Student: The target is a tail fiber assembly protein from Pseudomonas: MNVYAQINDAKVVEIIPPYVNESGEAVPIEQRYTPEFVQTLVDITDVNPRPLEGWTYDGSVFAAPVPYVPTAAEIIERNTQQRASLMNGAAQSMSPVMVSLQLGNATEEEVAIAKDWQGYYRALKEVDVSLAEPDWPEAPPHI

The starting design is a 66-residue minibinder: SRRAVEEAEEFFADELRRLLELYAGRGEEARRQVRRFFEKAIERAGPEVARWLRRQQARVERALSQ

Backbone model:
């Protein structure tokens, strides 16, 4: 009895099992569906290993999906952009306190907040951007 | 042909019956699965079978609303 894979955009989107009627007869795929739909199907009855949903099909070969693996350069670029974004956020969080410091009227709490954000900013500079999962410091509580 | 239409209708009727048995007592999940079943079946069927499927859908969805 035949098993089919429906292909869309070079991917297996559905597995279509065999059908047997009440008389015990296998019903051909062309009796179940339109010619247009049948043209999207590939007979996988004898394909080993058996393809599953999400597999790729190039017209000849089924392959299990390969997870995307970024290059070292892509990892560094991604992490460098993340670090820059976090540093900009830290600068924005410090901005109101920096005004108070410049005017000479910062409270003790504002000074403590500024020190916490400065420590975070310095920790961000030390992050190894070449790691797949860098050790990102935890931001201080924000106001 | 008429035989081909009858074979296709029997196939979809059998698939629908199995679906209703699988989701018996599942309330909203059964209604969602029935709707998805008919949407896919009508898209894949020839025009005569699709018209028959739309009639079956109306009957089944009405029954599930009660």
């Amino acid at each position: 009895m035949n098993v089919y894979a429906q292909i869309n955009d070079a991917k297996v989107v559905e597995i279509i099992p065999p059908y047997v009627n009440e008389s015990g007869e296998a019903v051909p795929i062309e009796q179940r569906y339109t010619p247009e739909f049948v043209q999207t199907l590939v007979d996988i009855t004898d394909v080993n290993p058996r393809p599953l949903e999400g597999w790729t099909y190039d017209g000849s070969v089924f392959a299990a999906p390969v997870p995307y693996v970024p290059t070292a350069a892509e990892i560094i670029e991604r992490n460098t952009q993340q670090r820059a974004s976090l540093m900009n956020g830290a600068a924005q969080s410090m901005s109101p306190v920096m005004v108070s410091l410049q005017l000479g009227n910062a409270t003790e709490e504002e000074v403590a907040i500024a020190k916490d954000w400065q420590g975070y900013y310095r920790a961000l500079k030390e992050v190894d951007v070449s790691l797949a999962e860098p050790d990102w410091p935890e931001a201080p509580p924000h106001i | 042909s008429r035989r081909a239409v009858e074979e296709a209708e029997e196939f979809f009727a059998d698939e629908l019956r199995r679906l209703l048995e699988l989701y018996a007592g599942r309330g909203e999940e059964a209604r969602r699965q029935v709707r998805r079943f008919f949407e896919k079946a009508i898209e894949r069927a020839g025009p005569e079978v699709a018209r028959w499927l739309r009639r079956q859908q109306a009957r089944v969805e009405r029954a599930l609303s009660q």

Where do they meet?

Tutor: Every structure and outcome here is computed, with effects on binding inferred from predicted complexes rather than measured. On the binder's first helix, Phe11 rests against target Tyr19, Arg32 and Tyr33, Phe12 lies against Tyr33, and Asp14 hydrogen-bonds to Tyr19. Binder Glu10 and Asp14 both sit near the target's negatively charged Glu22. On the second helix, Lys40 and Arg44 form salt bridges with target Glu14. Arg44 also leans on target Tyr33 and Phe37 and makes a backbone hydrogen bond with Thr34. Each variant is compared with the best design so far, the reference.

Student: What does Ala4Arg/Lys40Ile do to the binder?

Tutor: It is expected to hurt. In the reference, Ala4 only grazes target Gln31, while Lys40 pairs with target Glu14. The variant has no reliable pose. Isoleucine cannot form a salt bridge, a plausible cause, though the two edits are not separated.

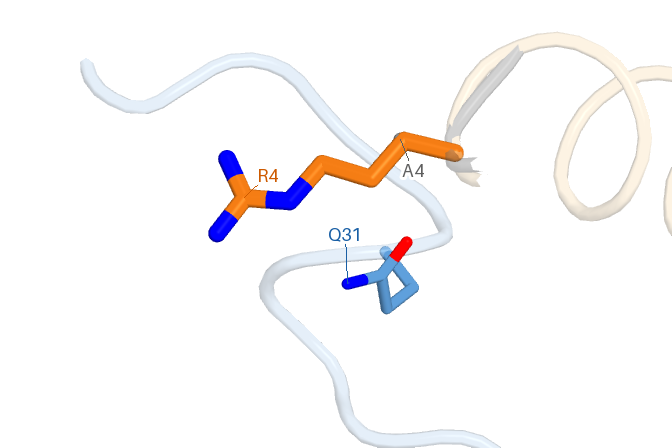
Ala4Arg near target Gln31, overlaid on the reference pose, with the old side chain gray, the new one orange and target residues blue. Throughout, dashed lines are the polar contacts of just the one model drawn; the text counts only contacts that most of the models share.

Student: And Asp14Phe/Lys40Asn?

Tutor: This pair is also expected to hurt, and its placement is uncertain. Phenylalanine cannot make Asp14's hydrogen bond to target Tyr19, and asparagine lacks the charge Lys40 offers target Glu14. Either loss could matter.

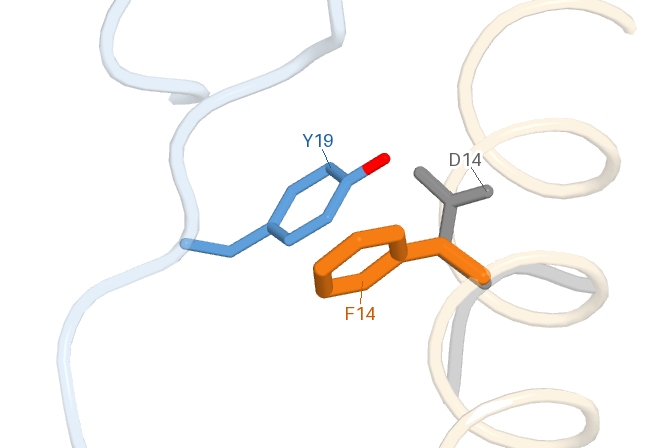
Asp14Phe beside target Tyr19, overlaid on the reference pose.

Student: How about Glu10Asp/Phe12Tyr?

Tutor: Little change is expected, so the reference stays. The shorter Asp10 is no longer close to target Glu22 and just brushes Tyr19. Tyr12 makes only glancing contact with target Arg32 and Tyr33, where Phe12 nestled against Tyr33. A gain and a loss may cancel, or both may be minor.

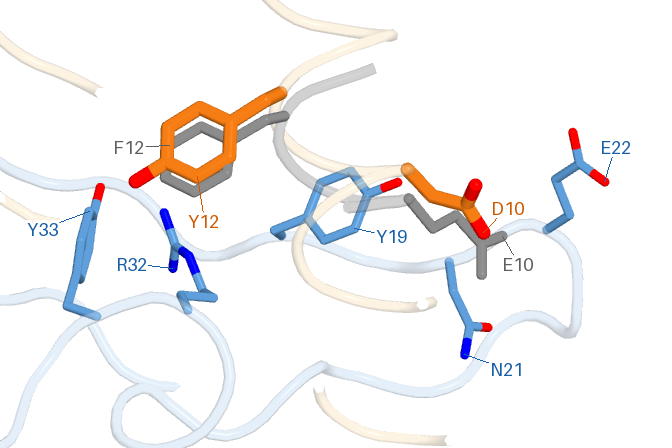
Glu10Asp/Phe12Tyr with target Tyr19, Asn21, Glu22, Arg32 and Tyr33.

Student: What happens with Ala4Lys/Lys40Ile?

Tutor: We expect it to hurt. No dependable pose emerges to show what Lys4 does near target Gln31. All three variants that remove Lys40's bridge to target Glu14 fare worse, which casts suspicion on that loss.

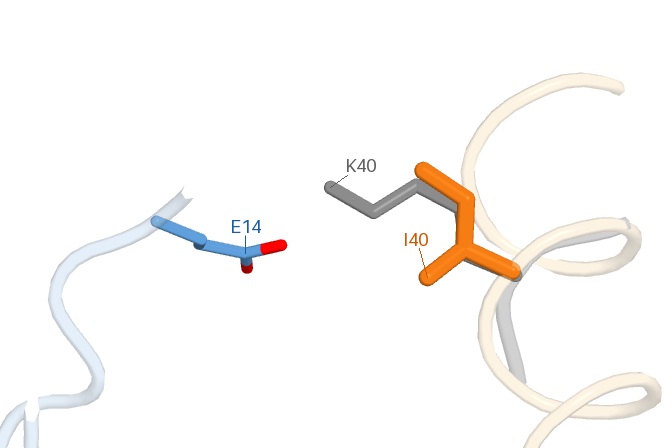
Lys40Ile beside target Glu14, overlaid on the reference pose.

Student: And Ala4Lys/Glu10Gln?

Tutor: This is expected to help greatly, and it becomes the reference. Lys4, like alanine, only skims target Gln31. Gln10 lightly touches target Tyr19 and removes a negative charge from beside Glu22. Glutamine is a neutral side chain of glutamate's size, so it may relieve repulsion, but the gain belongs to the pair.

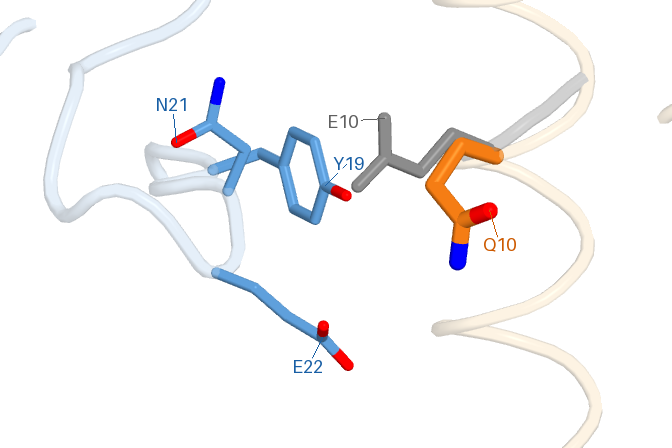
Glu10Gln with target Tyr19, Asn21 and Glu22.

Student: What does Lys4Ala do on its own?

Tutor: Going back to alanine is expected to hurt, so Lys4 contributes and is kept. Both residues scarcely reach target Gln31, so the contacts don't explain it. Longer-range attraction to this acidic target is one possibility.

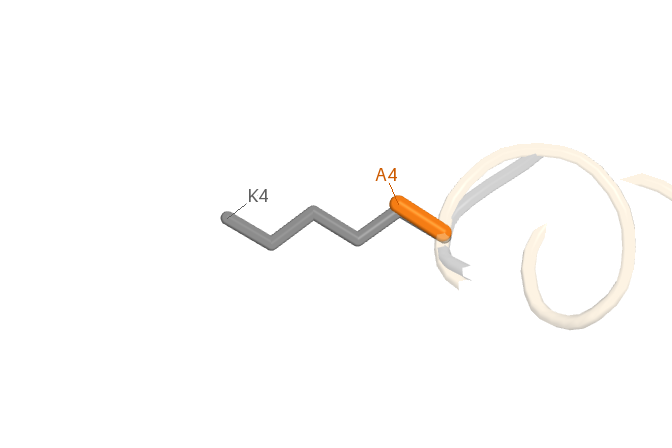
Lys4Ala, with no target residue close enough to be drawn.

Student: What about Lys40Asp?

Tutor: It is expected to hurt badly, leaving no trustworthy pose. The positive partner of target Glu14 becomes a negative group that would likely repel it. This single edit, together with the isoleucine and asparagine variants, suggests that position 40 needs its positive charge.

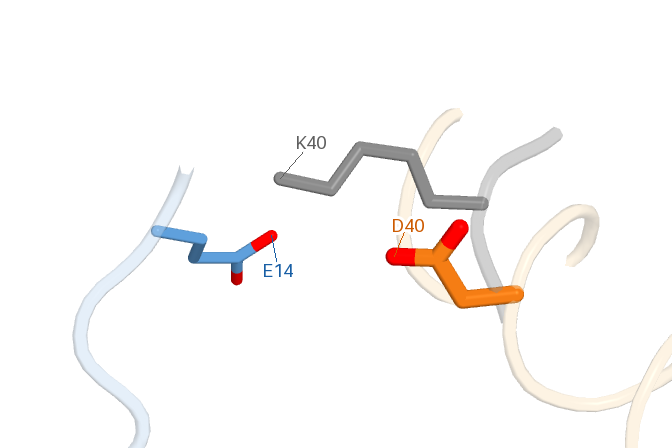
Lys40Asp beside target Glu14, overlaid on the reference pose.

Student: How does Phe11Asn/Asp14His fare?

Tutor: Expect it to hurt a great deal. The binder cannot be placed with confidence. Asparagine is too small and polar to mimic Phe11's ring against target Tyr19, Arg32 and Tyr33, and histidine may not reproduce Asp14's hydrogen bond to Tyr19. The blame cannot be divided.

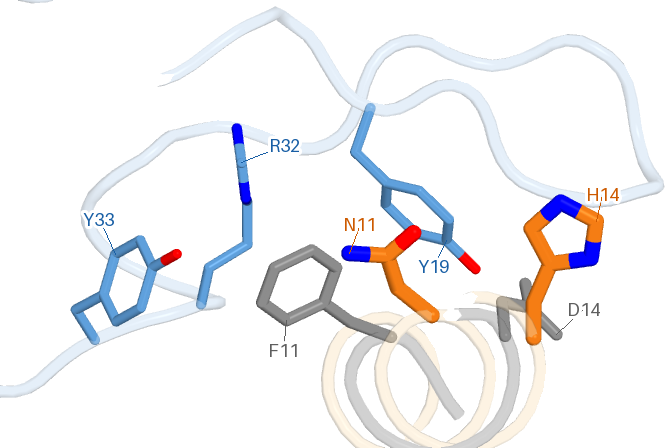
Phe11Asn/Asp14His with target Tyr19, Arg32 and Tyr33, overlaid on the reference pose.

Student: And Glu7Ala/Arg44His?

Tutor: These edits are expected to hurt severely, again without a reliable pose. Glu7 rests on target Val27, while Arg44 reaches target Glu14, Tyr33 and Phe37. Alanine offers less surface, and histidine is shorter than arginine and mostly uncharged, so both could give up useful contacts.

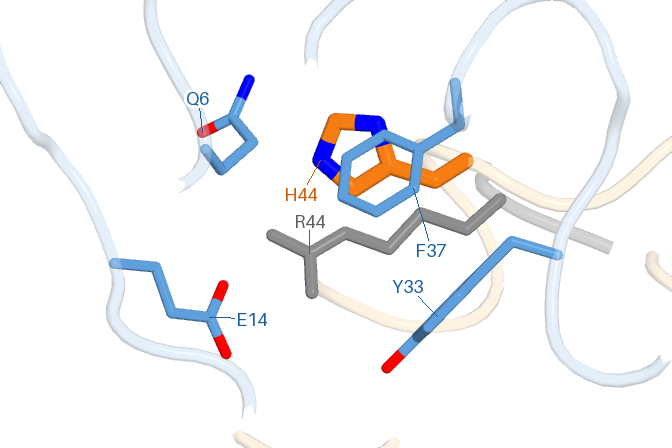
Arg44His with target Gln6, Glu14, Tyr33 and Phe37.

Student: What does Glu7Asn do?

Tutor: It is expected to help, and Asn7 joins the reference. Glutamate lay against target Val27, whereas asparagine hydrogen-bonds to target Gln31. Its amide can both donate and accept hydrogen bonds, which may suit this polar neighbor.

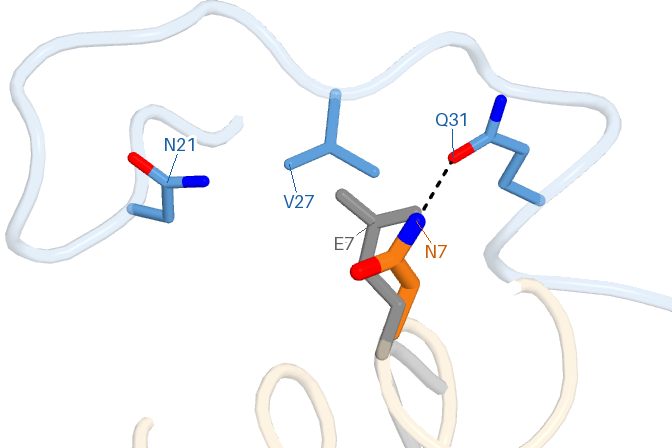
Glu7Asn with target Asn21, Val27 and Gln31.

Student: What about Asn7Leu/Phe11Asp?

Tutor: The pair is expected to hurt sharply, and no convincing pose remains. Leucine cannot keep Asn7's hydrogen bond to target Gln31. Aspartate puts a small charged group where Phe11 covers two target tyrosines, which is probably costly, though neither edit is isolated.

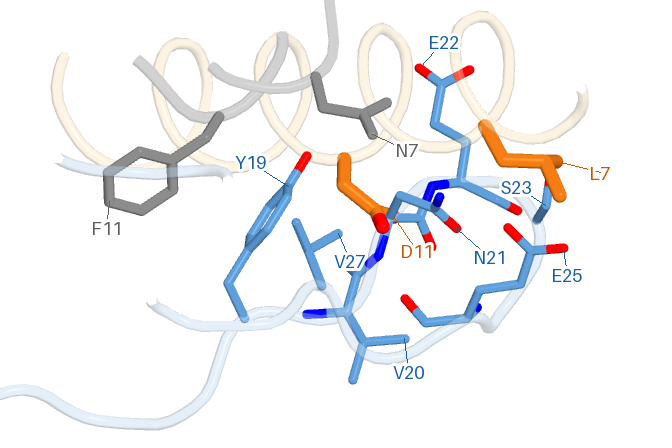
Asn7Leu/Phe11Asp with target residues including Tyr19, Asn21 and Val27, overlaid on the reference pose.

Student: And Asn7Asp/Glu43Ser?

Tutor: This one is expected to hurt. Position 7 trades its hydrogen bond with target Gln31 for one with Asn21, and leans on Val27. Binder Asp14 is no longer close to target Glu22, and position 43 has no consistent target contact before or after. These contacts don't account for the decline.

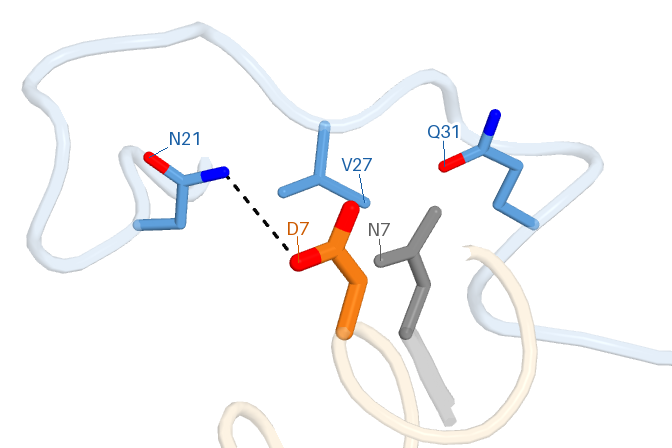
Asn7Asp with target Asn21, Val27 and Gln31.

Student: How about Asn7Gln/Ala8Ser?

Tutor: Essentially no difference is expected, and Asn7 and Ala8 stay. Gln7 loses the hydrogen bond to target Gln31 and merely brushes it. Ala8 hardly reached target Gln31 and Arg32, while Ser8 hydrogen-bonds to the backbone of both. The changes may offset each other.

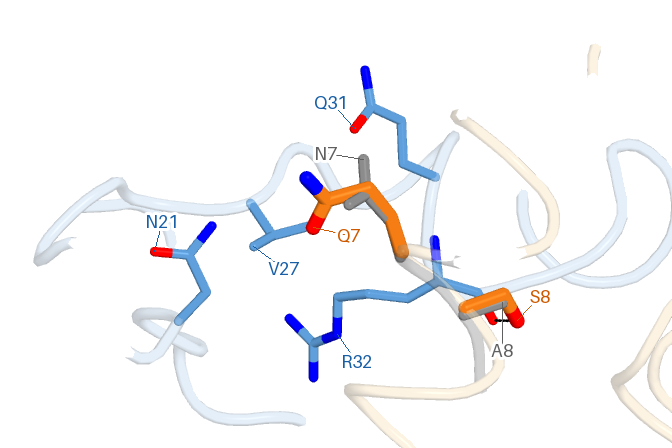
Asn7Gln/Ala8Ser with target Asn21, Val27, Gln31 and Arg32.

Student: What happens with Asn7Thr/Gly46His?

Tutor: Together they are expected to help, giving a new reference. Thr7 gives up the bond to target Gln31 and settles against Val27. In the binder's loop, Gly46 only grazed target Thr34, but His46 lies against Tyr33 and hydrogen-bonds to the backbone of Glu30 and Tyr33. A ring bearing polar nitrogens can do both jobs. Binder Asp14 is also no longer near target Glu22, so the gain has several possible sources.

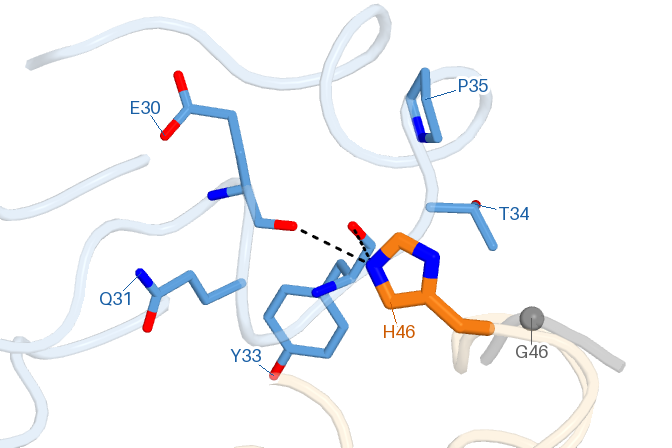
Gly46His with target Glu30, Gln31, Tyr33, Thr34 and Pro35.

Student: And Phe11Gly?

Tutor: That edit is expected to hurt heavily, with the pose becoming uncertain. Glycine removes the entire ring that lies against target Tyr19, Arg32 and Tyr33, and it may also loosen the helix. As a single edit, it points to position 11 as an anchor.

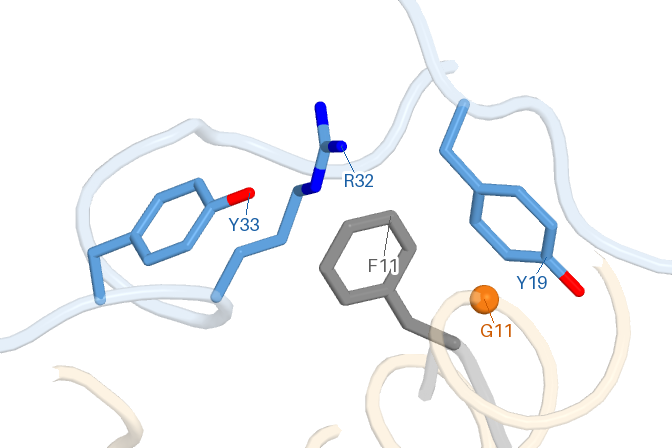
Phe11Gly with target Tyr19, Arg32 and Tyr33, overlaid on the reference pose.

Student: What about Phe11Tyr/Phe12Asn?

Tutor: We expect this to hurt considerably. Tyr11 retains the contacts with target Tyr19, Arg32 and Tyr33 and adds hydrogen bonds to the last two. Asn12, however, loses Phe12's hold on Tyr33. The missing ring may be responsible, or the new hydroxyl may fit poorly. Extra hydrogen bonds do not guarantee a better design.

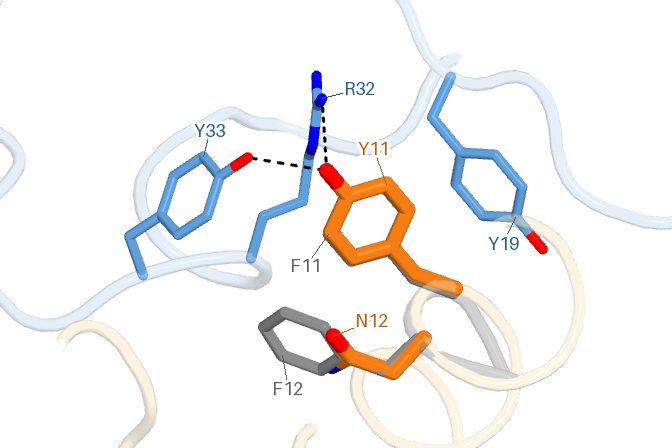
Phe11Tyr/Phe12Asn with target Tyr19, Arg32 and Tyr33.

Student: How does Thr7Asp/Phe11Trp fare?

Tutor: It is expected to help, and both edits carry forward. Trp11 keeps phenylalanine's three target partners, extends to Pro17 and hydrogen-bonds to Tyr33, as a larger ring with an NH group can. Asp7 still rests on target Val27 and now touches and hydrogen-bonds to Asn21, though it sits near the like charge of Glu25. Binder Arg44 loses a hydrogen bond to target Gln6. Asp7 also appears in an earlier, poorer variant, so its own value is unsettled.

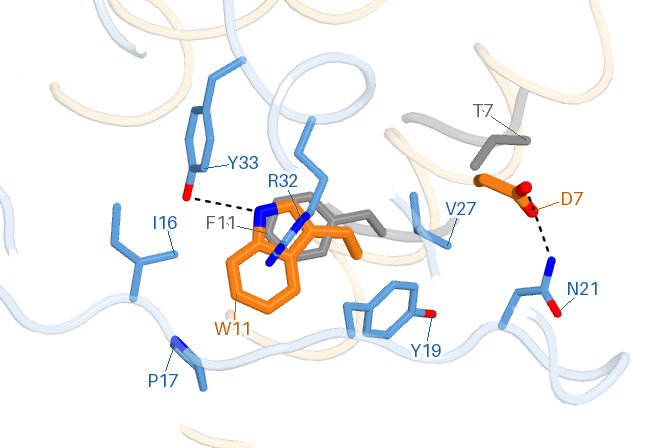
Thr7Asp/Phe11Trp with target Ile16, Pro17, Tyr19, Asn21, Val27, Arg32 and Tyr33.

Student: And His46Asp?

Tutor: The swap is expected to hurt markedly, and no firm pose is found. Aspartate has no ring to lay against target Tyr33 and cannot donate hydrogen bonds to backbone carbonyls. That may be why it cannot replace histidine beside target Glu30 and Tyr33.

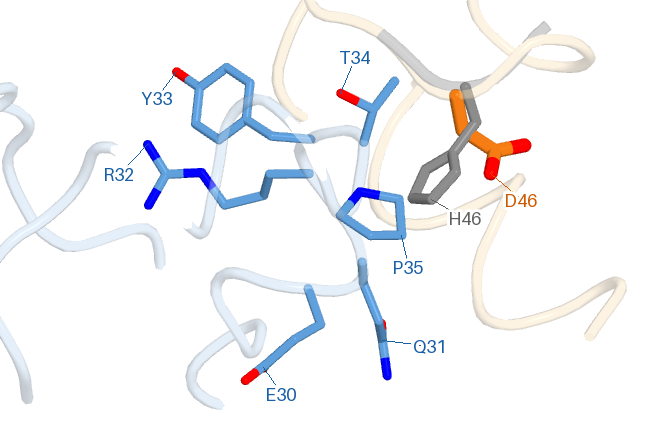
His46Asp with target Glu30, Gln31, Arg32, Tyr33, Thr34 and Pro35.

Student: What does Asp7Thr/Arg44Glu do?

Tutor: It is expected to hurt greatly, with no credible pose. The edits remove Asp7's side-chain partner for target Asn21 and reverse the charge facing target Glu14. Since an earlier reference accommodates Thr7, the reversal at 44 is the likelier cause, though it is not isolated.

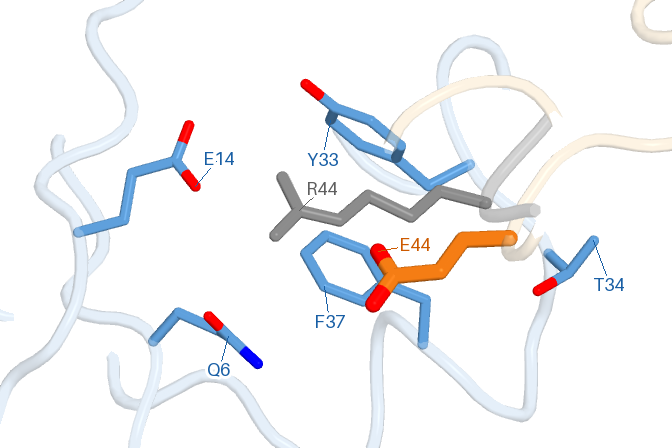
Arg44Glu with target Gln6, Glu14, Tyr33, Thr34 and Phe37, overlaid on the reference pose.

Student: Which design is best overall?

Tutor: The one carrying Ala4Lys/Glu7Asp/Glu10Gln/Phe11Trp/Gly46His relative to the start: SRRKVEDAEQWFADELRRLLELYAGRGEEARRQVRRFFEKAIERAHPEVARWLRRQQARVERALSQ

It is predicted to bind far better than the starting design, with a confidently modelled interface. In it, binder Lys4 lies against target Gln31, and binder Arg3 hydrogen-bonds to target Ser23.

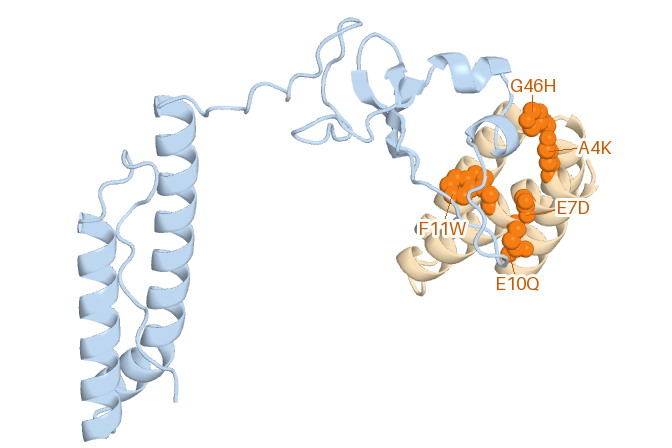
The whole final complex, with the target pale blue, the binder pale orange and side chains that differ from the start as orange spheres.

Student: So what does this target want from a binder?

Tutor: The predictions favor rings around target Tyr33. Binder position 11 needs a large aromatic side chain that also covers target Tyr19 and Arg32, with tryptophan in the best design. Phe12 adds a second ring, and His46 combines ring contact with hydrogen bonds to the target backbone.

They also favor positive Lys40 and Arg44 facing target Glu14, and lysine over alanine at binder position 4. The best design has neutral Gln10 in place of an acid near target Glu22, and retains Asp14 to hydrogen-bond with target Tyr19, though neither is tested directly by a single edit. Position 7 is more flexible, accepting short polar side chains that reach target Asn21, Val27 or Gln31.

Avoid small side chains at binder position 11, acids at 40, 44 or 46, and giving up the ring at 12 or the salt bridges to target Glu14.